# A minibinder for DnaJ homolog subfamily C member 13

The target was DnaJ homolog subfamily C member 13 from the mosquito *Culex pipiens*, and the sequence used may represent a single domain of it. The site consisted mainly of strands and neighbouring loops, where hydrophobic and aromatic side chains lay among charged ones.

Target sequence: MASATAASAASGARENVDLECFLVTKHSWKGKYKRIFSIGSTGVSTYNLDKFDLTNRWQYNEVVSVLPNKSGNTAYEFVLNLRKDKKVDTIKLSSEYRSEILTSLLKYYKEFSDKPKHITVRTGSA

The starting design was a minibinder of 76 residues: MSMSDEELLKIADKLYPIYQQIKFGGSSSSKFEIEEDDKPEYSKESLELLERLLVEKKGMSREEARSLVSQFFKVR

Backbone model:
């Protein structure tokens, strides 16, 4: 059933359709929270598990970089660096399916970003 | 506390793509394994309505809907 996705991609108003979902842990100063991380036709989203309410959404042009952490204790972690409304933000996520998430993110970013820049997957915080 | 049909339909709309990803997309259900203590608690009535919405609005079998709902929620 690709018809709804195709219609959304063709619209000038850019309606988002979630294309691939993953269970992730969001790491924040308040604690660790399970979220659904969704890669969609316009960007990425996170939803809480409580009522599946949207907690965050970023357009692909707001994604600056995605950095996997490769040190032992952080092997499943990756960091999204984002720019929204002149504000730079950092979201730390983890999943044992990190490689699938990053692969899908790069695939859909290249496919649906209006003016794609190379998202660099880099190791570490340096 | 009872949730409205509209609220539960919104949840069903978000669960269904995950079900499709598992059923037809080759994803293992273990990718969405949630510890029981991490599952939100809902009333039995709300979960039964959610199951019914998945059957009626999304065309899932009763058994599939029950399995999907129990994967993400627990009865209070």
């Amino acid at each position: 059933m690709a018809s709804a996705t195709a219609a959304s991609a063709a619209s000038g108003a850019r309606e988002n359709v979630d294309l691939e979902c993953f269970l992730v842990t969001k790491h924040s100063w308040k604690g660790k929270y399970k979220r659904i991380f969704s890669i969609g036709s316009t960007g990425v989203s996170t939803y809480n598990l409580d009522k599946f309410d949207l907690t965050n959404r970023w357009q692909y042009n707001e994604v600056v970089s995605v950095l996997p952490n490769k040190s032992g204790n952080t092997a499943y972690e990756f960091v999204l660096n984002l720019r929204k409304d002149k504000k730079v933000d950092t979201i730390k996520l983890s999943s044992e399916y990190r490689s699938e998430i990053l692969t899908s993110l790069l695939k859909y970013y290249k496919e649906f970003s209006d003016k794609p820049k190379h998202i660099t997957v880099r190791t570490g915080s340096a | 506390m009872s949730m409205s049909d509209e609220e539960l339909l919104k949840i069903a709309d978000k669960l269904y793509p995950i079900y499709q990803q598992i059923k037809f997309g080759g994803s293992s259900s273990s990718k969405f394994e949630i510890e029981e203590d991490d599952k939100p608690e809902y009333s039995k009535e709300s979960l039964e309505l959610l199951e019914r919405l998945l059957v009626e609005k999304k065309g899932m079998s009763r058994e599939e809907a029950r399995s999907l709902v129990s994967q993400f929620f627990k009865v209070r």

Every complex described here was modelled, and every binding outcome was predicted from those models rather than measured.

At the start, the binder's first helix laid Ile11, Lys14, Leu15, Ile18 and Gln21 against the target. The following loop added contacts, as did binder Phe72 in the third helix and Phe73 just beyond it. Each step made one or more changes to the incumbent, the best binder so far, and was judged against it.

## The first helix and the interface loops

Step 1, Lys14Leu + Gln21Asn + Ile34Val + Phe73Tyr, greatly reduced predicted binding. In the incumbent, binder Lys14 lay against target Tyr47 and Phe52, and binder Gln21 hydrogen-bonded to the backbone of target Cys21. Binder Ile34 met target Leu23 and Leu49, while binder Phe73 met target Phe52. The variant could not be placed reliably, so the loss could not be traced to any single change, and the starting design was kept.

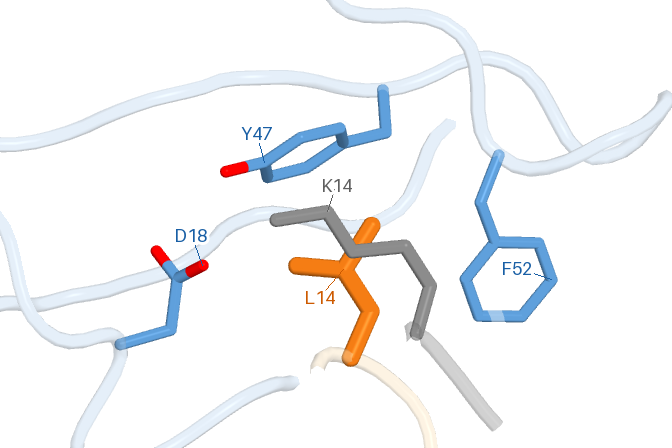
Lys14Leu near target Asp18, Tyr47 and Phe52, with the old side chain in gray, the new one in orange and target residues in blue. The close-ups each come from a single predicted structure, whose polar contacts are dashed; the discussion ignores those that don't recur across predictions.

In step 2, Asp38Glu improved predicted binding and was carried forward. This loop residue only grazed target Lys34, both before and after. The longer glutamate may have brought its negative charge within easier reach of the lysine, although the contacts showed no clear difference.

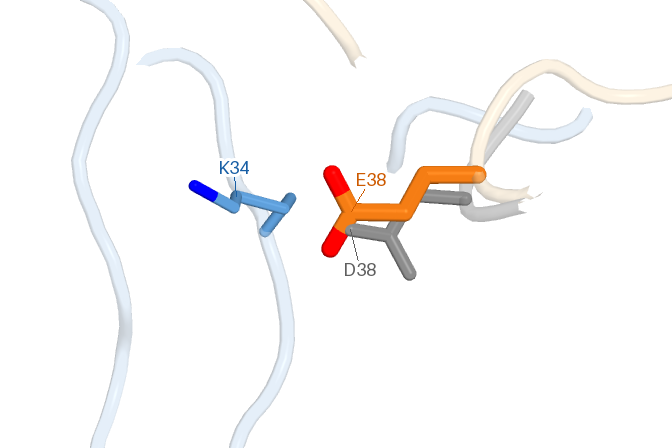
Asp38Glu beside target Lys34.

With Glu33Asp, in step 3, the modelled interaction became much weaker. Binder Glu33, in the same loop, had brushed target Leu23, whereas the aspartate formed a hydrogen bond from its backbone to target Lys34. Its binder neighbour Phe32 gained contact with target Leu23 but lost target Ile36. That rearrangement may have cost more than the new bond supplied in this setting, and the change was set aside.

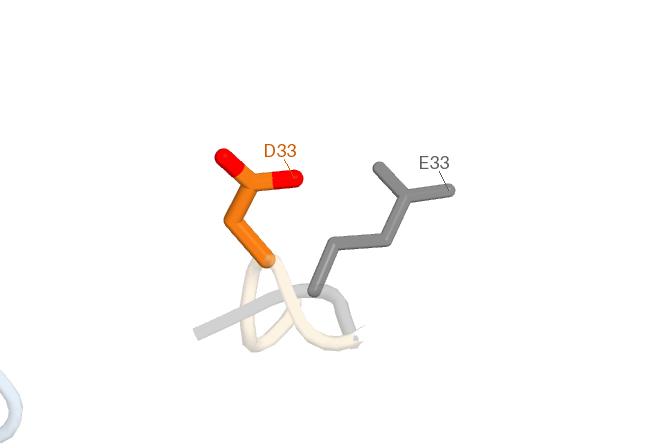
Glu33Asp, with the old binder superimposed on the new pose.

Step 4 combined Ile18Ser + Gln21Glu + Lys31Met + Pro40Tyr and was expected to hurt binding severely. Binder Ile18 had covered target Cys21 and Ile36, and binder Gln21 had adjoined target Glu20. In the binder's loop, Lys31 had formed a salt bridge with target Glu100, and Pro40 had rested on target Leu49 and Asp50. No dependable pose emerged for the rejected variant. Lost hydrophobic surface, a lost charge pair and repulsion from target Glu20 were all plausible causes.

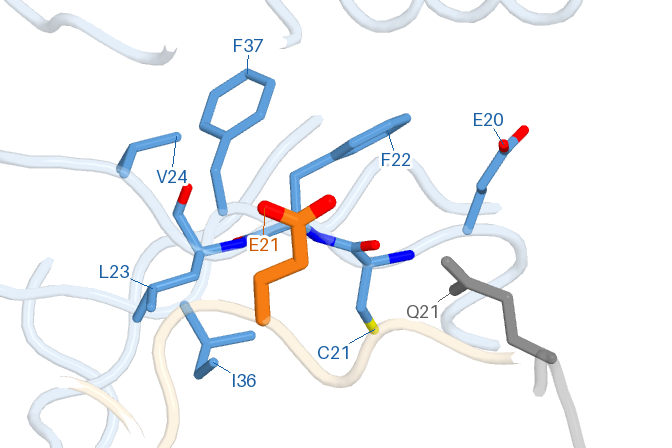
Gln21Glu, overlaid on the earlier design's pose, near target residues including Glu20, Cys21 and Phe22.

## Around target Leu49, Phe52 and Lys34

Ile34Phe, tested alone in step 5, sharply reduced predicted binding and was discarded. The binder's loop isoleucine had nestled against target Leu49, but with phenylalanine the binder's placement became uncertain. Since both side chains are hydrophobic, the result suggested a problem of size or shape, with too little room for a rigid ring.

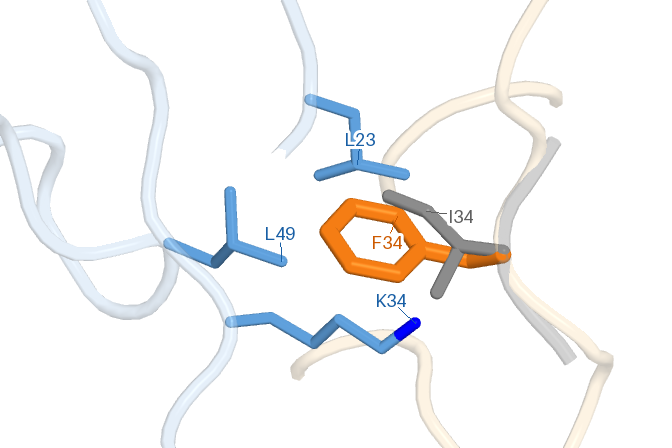
Ile34Phe, overlaid on the earlier design's pose, with target Leu23, Lys34 and Leu49.

Step 6 introduced Phe73Val, and the modelled interaction got far weaker. Binder Phe73, just past the third helix, had leaned on target Phe52, while the valine variant had no well-defined pose. A short, branched side chain probably could not replace the reach and broad face of an aromatic ring. Phenylalanine stayed.

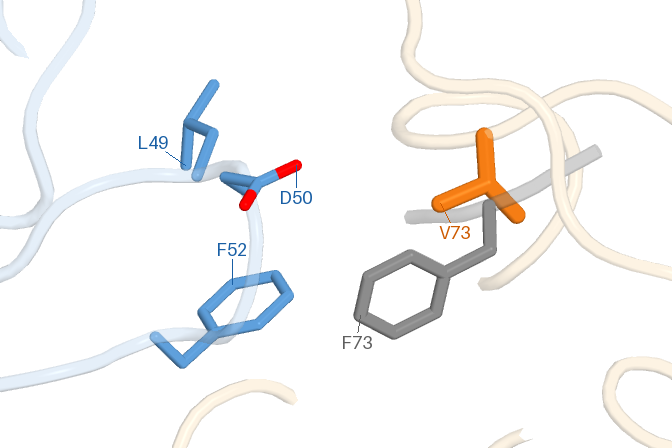
Phe73Val near target Leu49, Asp50 and Phe52.

For Glu38Tyr, in step 7, predicted binding was greatly reduced. The tyrosine made fuller contact with target Lys34 than the glutamate had, but removed a negative charge near that lysine. Elsewhere, binder Gln21 lost its contact with target Glu20 and its hydrogen bond to the backbone of target Cys21. Both acids tried at binder position 38 thus outperformed tyrosine, suggesting that charge mattered more there than added surface. The glutamate was retained.

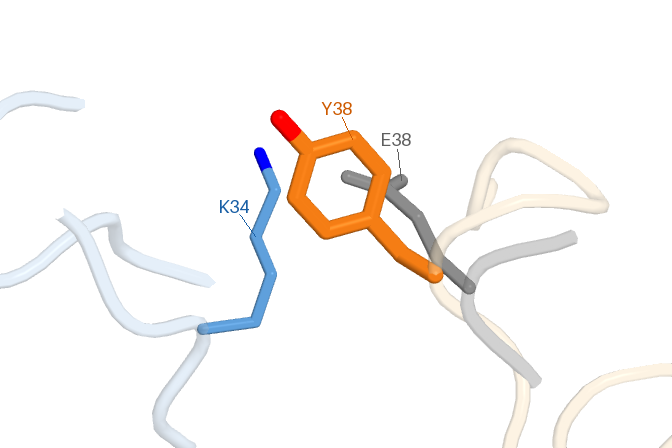
Glu38Tyr beside target Lys34.

## The first helix along target Asp18 to Phe22

Step 8, Pro17Leu, strengthened the modelled interaction and gave a new incumbent. The proline, in the binder's first helix, had scarcely reached target Asp18, whereas leucine lay across target Asp18, Leu19 and Cys21. Leucine offers more hydrophobic surface and restores the backbone amide hydrogen that proline lacks, so both packing and helix geometry may have benefited.

The pose also shifted. Binder Gln21 left target Glu20 and Cys21 for target Phe22, binder Phe32 gained target Leu23, and the backbone of binder Glu33 bonded to target Lys34. The glutamine's hydrogen bond, lost here as in step 7, was apparently dispensable in this arrangement.

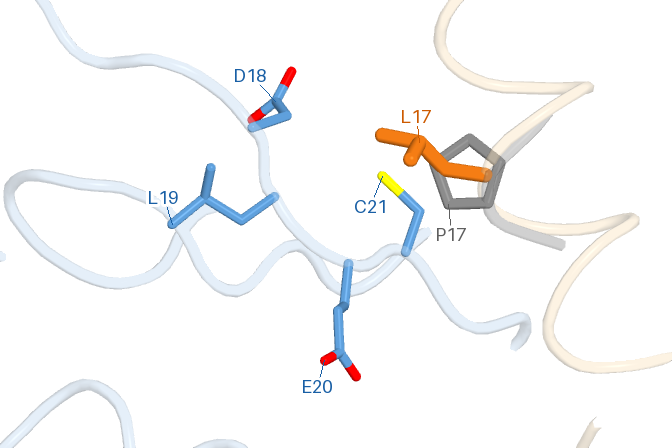
Pro17Leu with target Asp18, Leu19, Glu20 and Cys21, the old binder superimposed on the new pose.

In step 9, Ser2Gln + Leu17Gly + Ile18Leu + Lys31Asp reduced predicted binding by a wide margin. Binder Ser2 and Lys31 had made only glancing contacts, with target Lys51 and Glu96 respectively, while binder Leu17 and Ile18 both sat against target Cys21. Glycine removes the side chain and tends to destabilize helices, which made it a reasonable suspect. With no trustworthy pose, however, the changes could not be separated, and the set was dropped.

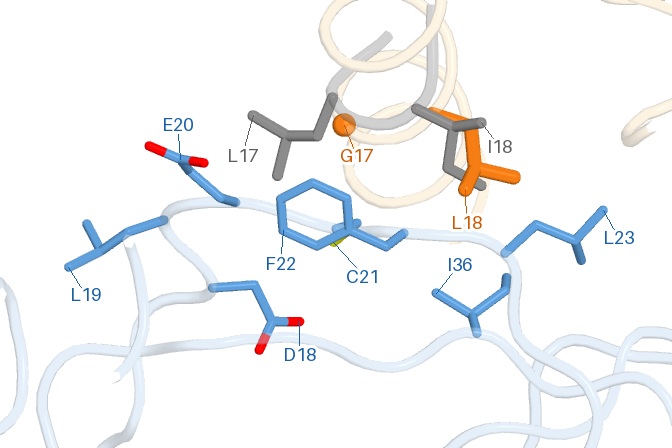
Ile18Leu and Leu17Gly near target residues including Asp18, Leu19, Cys21 and Ile36.

Ile18His + Ile22Val + Ser27Asn + Pro40Glu followed in step 10 and left the modelled interaction much weaker. Binder Ile22 and Ser27 had only skimmed target Tyr97 and Glu96, respectively. The other changes put a polar ring where binder Ile18 had met target Cys21 and Ile36, and an acid where binder Pro40 had met target Asp50. Either mismatch could have contributed, but the variant had no reliable placement to inspect. The incumbent stood.

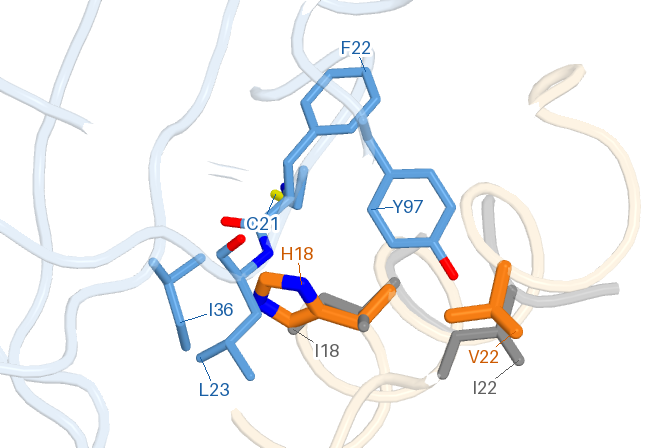
Ile18His and Ile22Val, overlaid on the earlier design's pose, near target residues including Cys21, Ile36 and Tyr97.

Step 11 made the single change Leu17Val, which was expected to hurt binding. Valine still touched target Asp18 and Cys21 but no longer reached target Leu19. As the pose shifted, binder Gln21 returned to its earlier partners, binder Ile18 lost target Ile36, and binder Phe32 lost target Leu23. Leucine was kept, and its greater reach and better fit to a helix could explain its advantage over both valine and proline.

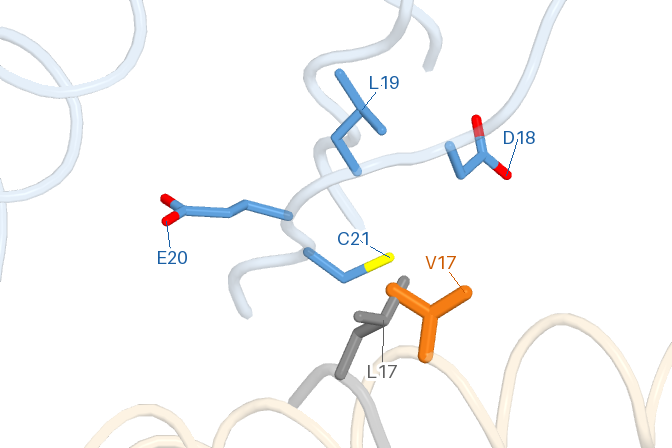
Leu17Val with target Asp18, Leu19, Glu20 and Cys21.

After Lys10Arg + Ile18Leu + Gln21Arg + Glu33Asp, in step 12, predicted binding was improved, and the whole set entered the incumbent. Binder Lys10 had lacked a steady partner, but arginine formed a salt bridge with target Asp53. Binder Arg21 kept the glutamine's contact with target Phe22, reached target Tyr97 and paired with target Glu20. Binder Leu18 held on to target Cys21 and Ile36 and added target Phe22, while binder Asp33 preserved the backbone bond to target Lys34. Against target Lys51, binder Tyr42 replaced binder Met3.

The new salt bridges offered a plausible explanation, although no change was isolated. Glu33Asp had been very unfavorable alone in step 3, so either its effect depended on the surroundings or its companions outweighed it.

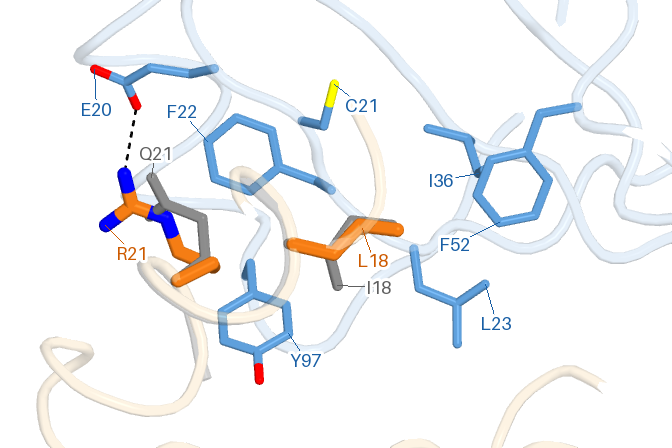
Gln21Arg and Ile18Leu near target residues including Glu20, Cys21, Phe22, Ile36 and Tyr97.

## The target loop from Leu49 to Asp53

Step 13, Arg10Ser + Leu17Gly + Ser29Glu + Tyr42Phe, made the modelled interaction far weaker and was rejected. Binder Ser10 lost the salt bridge to target Asp53, binder Gly17 kept only a faint contact with target Cys21, and binder Glu29 lost the serine's light touch on target Glu96 and Tyr97. Binder Phe42 still lay against target Lys51 but, lacking a hydroxyl, made none of the tyrosine's hydrogen bonds to target Asp50. The salt bridge from binder Glu7 to target Lys51 also disappeared. New contacts elsewhere, including binder Leu18 with target Leu23, apparently did not make up for these losses.

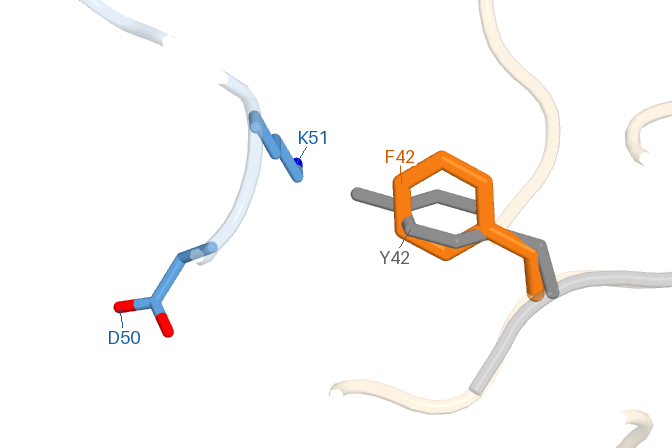
Tyr42Phe beside target Asp50 and Lys51.

With Leu18Val + Pro40Tyr + Tyr42Asp + Phe72Met, step 14 greatly reduced predicted binding. The changes shortened the helix side chain facing target Cys21, Phe22 and Ile36, replaced the proline against target Asp50, and removed a ring from target Leu49 and Phe52. Binder Asp42 might also have repelled target Asp50, to which the tyrosine had bonded. No convincing pose was available to distinguish these effects, and the incumbent remained.

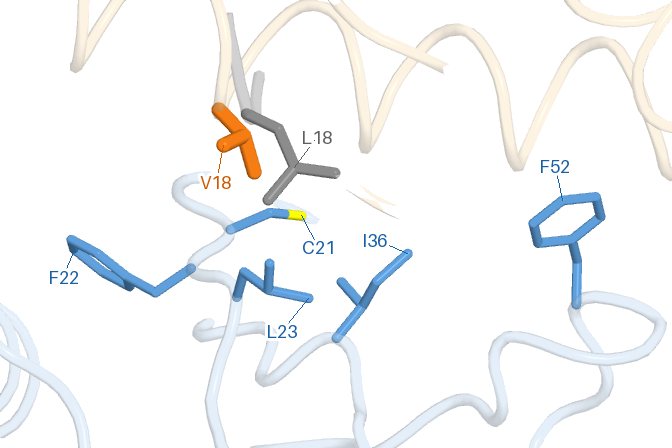
Leu18Val with target Cys21, Phe22, Leu23, Ile36 and Phe52.

## The second helix and the loop over target Leu23

Lys57Arg, in step 15, left predicted binding essentially unchanged and was not adopted. Neither side chain made a lasting target contact from this position in the binder's second helix. The result was consistent with an exchange that preserved charge outside the interface.

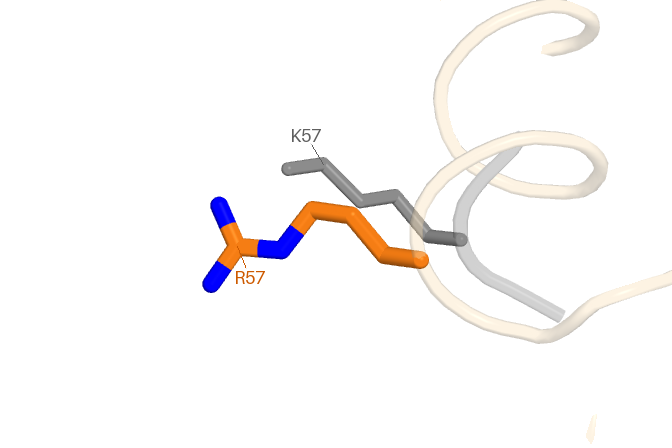
Lys57Arg in the binder.

In step 16, Phe32Asn weakened the modelled interaction. The binder's loop phenylalanine had rested on target Leu23, whereas asparagine found no steady partner. Binder Leu18 gained target Phe52, but binder Phe72 lost target Leu49. The small polar amide was probably a poor substitute for a ring on this hydrophobic surface, and phenylalanine was kept.

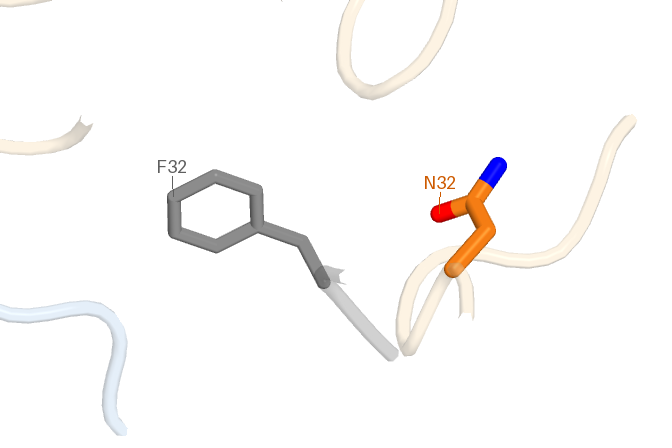
Phe32Asn, with the old binder superimposed on the new pose.

## The interface as a whole

The best design was the incumbent from step 12, whose predicted binding was greatly improved over the start and whose interface was modelled with confidence. It carried Lys10Arg + Pro17Leu + Ile18Leu + Gln21Arg + Glu33Asp + Asp38Glu.

Final sequence: MSMSDEELLRIADKLYLLYQRIKFGGSSSSKFDIEEDEKPEYSKESLELLERLLVEKKGMSREEARSLVSQFFKVR

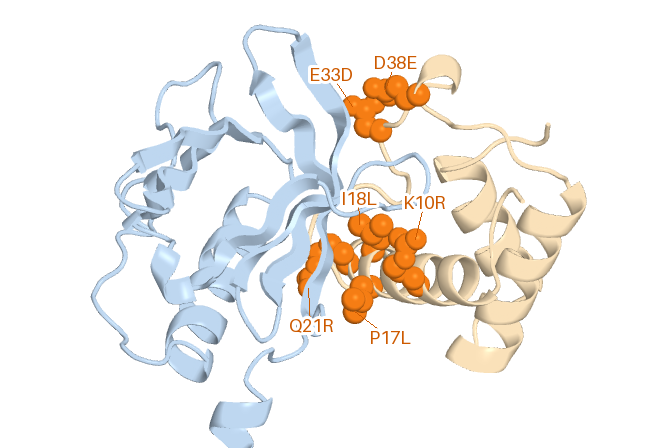
The whole final complex, with the target in pale blue, the binder in pale orange and side chains that differ from the start as orange spheres.

The predictions favored a binder that covered the target's hydrophobic residues with well-fitted side chains. Leucines at binder positions 17 and 18 together spanned target Leu19, Cys21, Phe22 and Ile36. Binder Phe32 and Ile34 covered target Leu23, with the isoleucine also reaching target Leu49, and binder Ile11, Lys14, Leu15, Phe72 and Phe73 surrounded target Phe52. Single changes gave the most direct support for binder Leu17, Phe32, Ile34 and Phe73.

Around that core, the predictions favored complementary polar groups. Binder Arg10, Lys14 and Arg21 paired with target Asp53, Asp18 and Glu20, respectively, and binder Glu7 and Glu38 with target Lys51 and Lys34. Binder Tyr42 hydrogen-bonded to target Asp50. Of these, only position 38 was tested alone.

The predictions argued against proline or valine at binder position 17, a ring at 34 or 38, and small replacements for the rings at 32 and 73. Less directly, because the changes came in groups, they also disfavored glycine at 17, small or polar residues at 18, and replacement of binder Pro40 or Tyr42.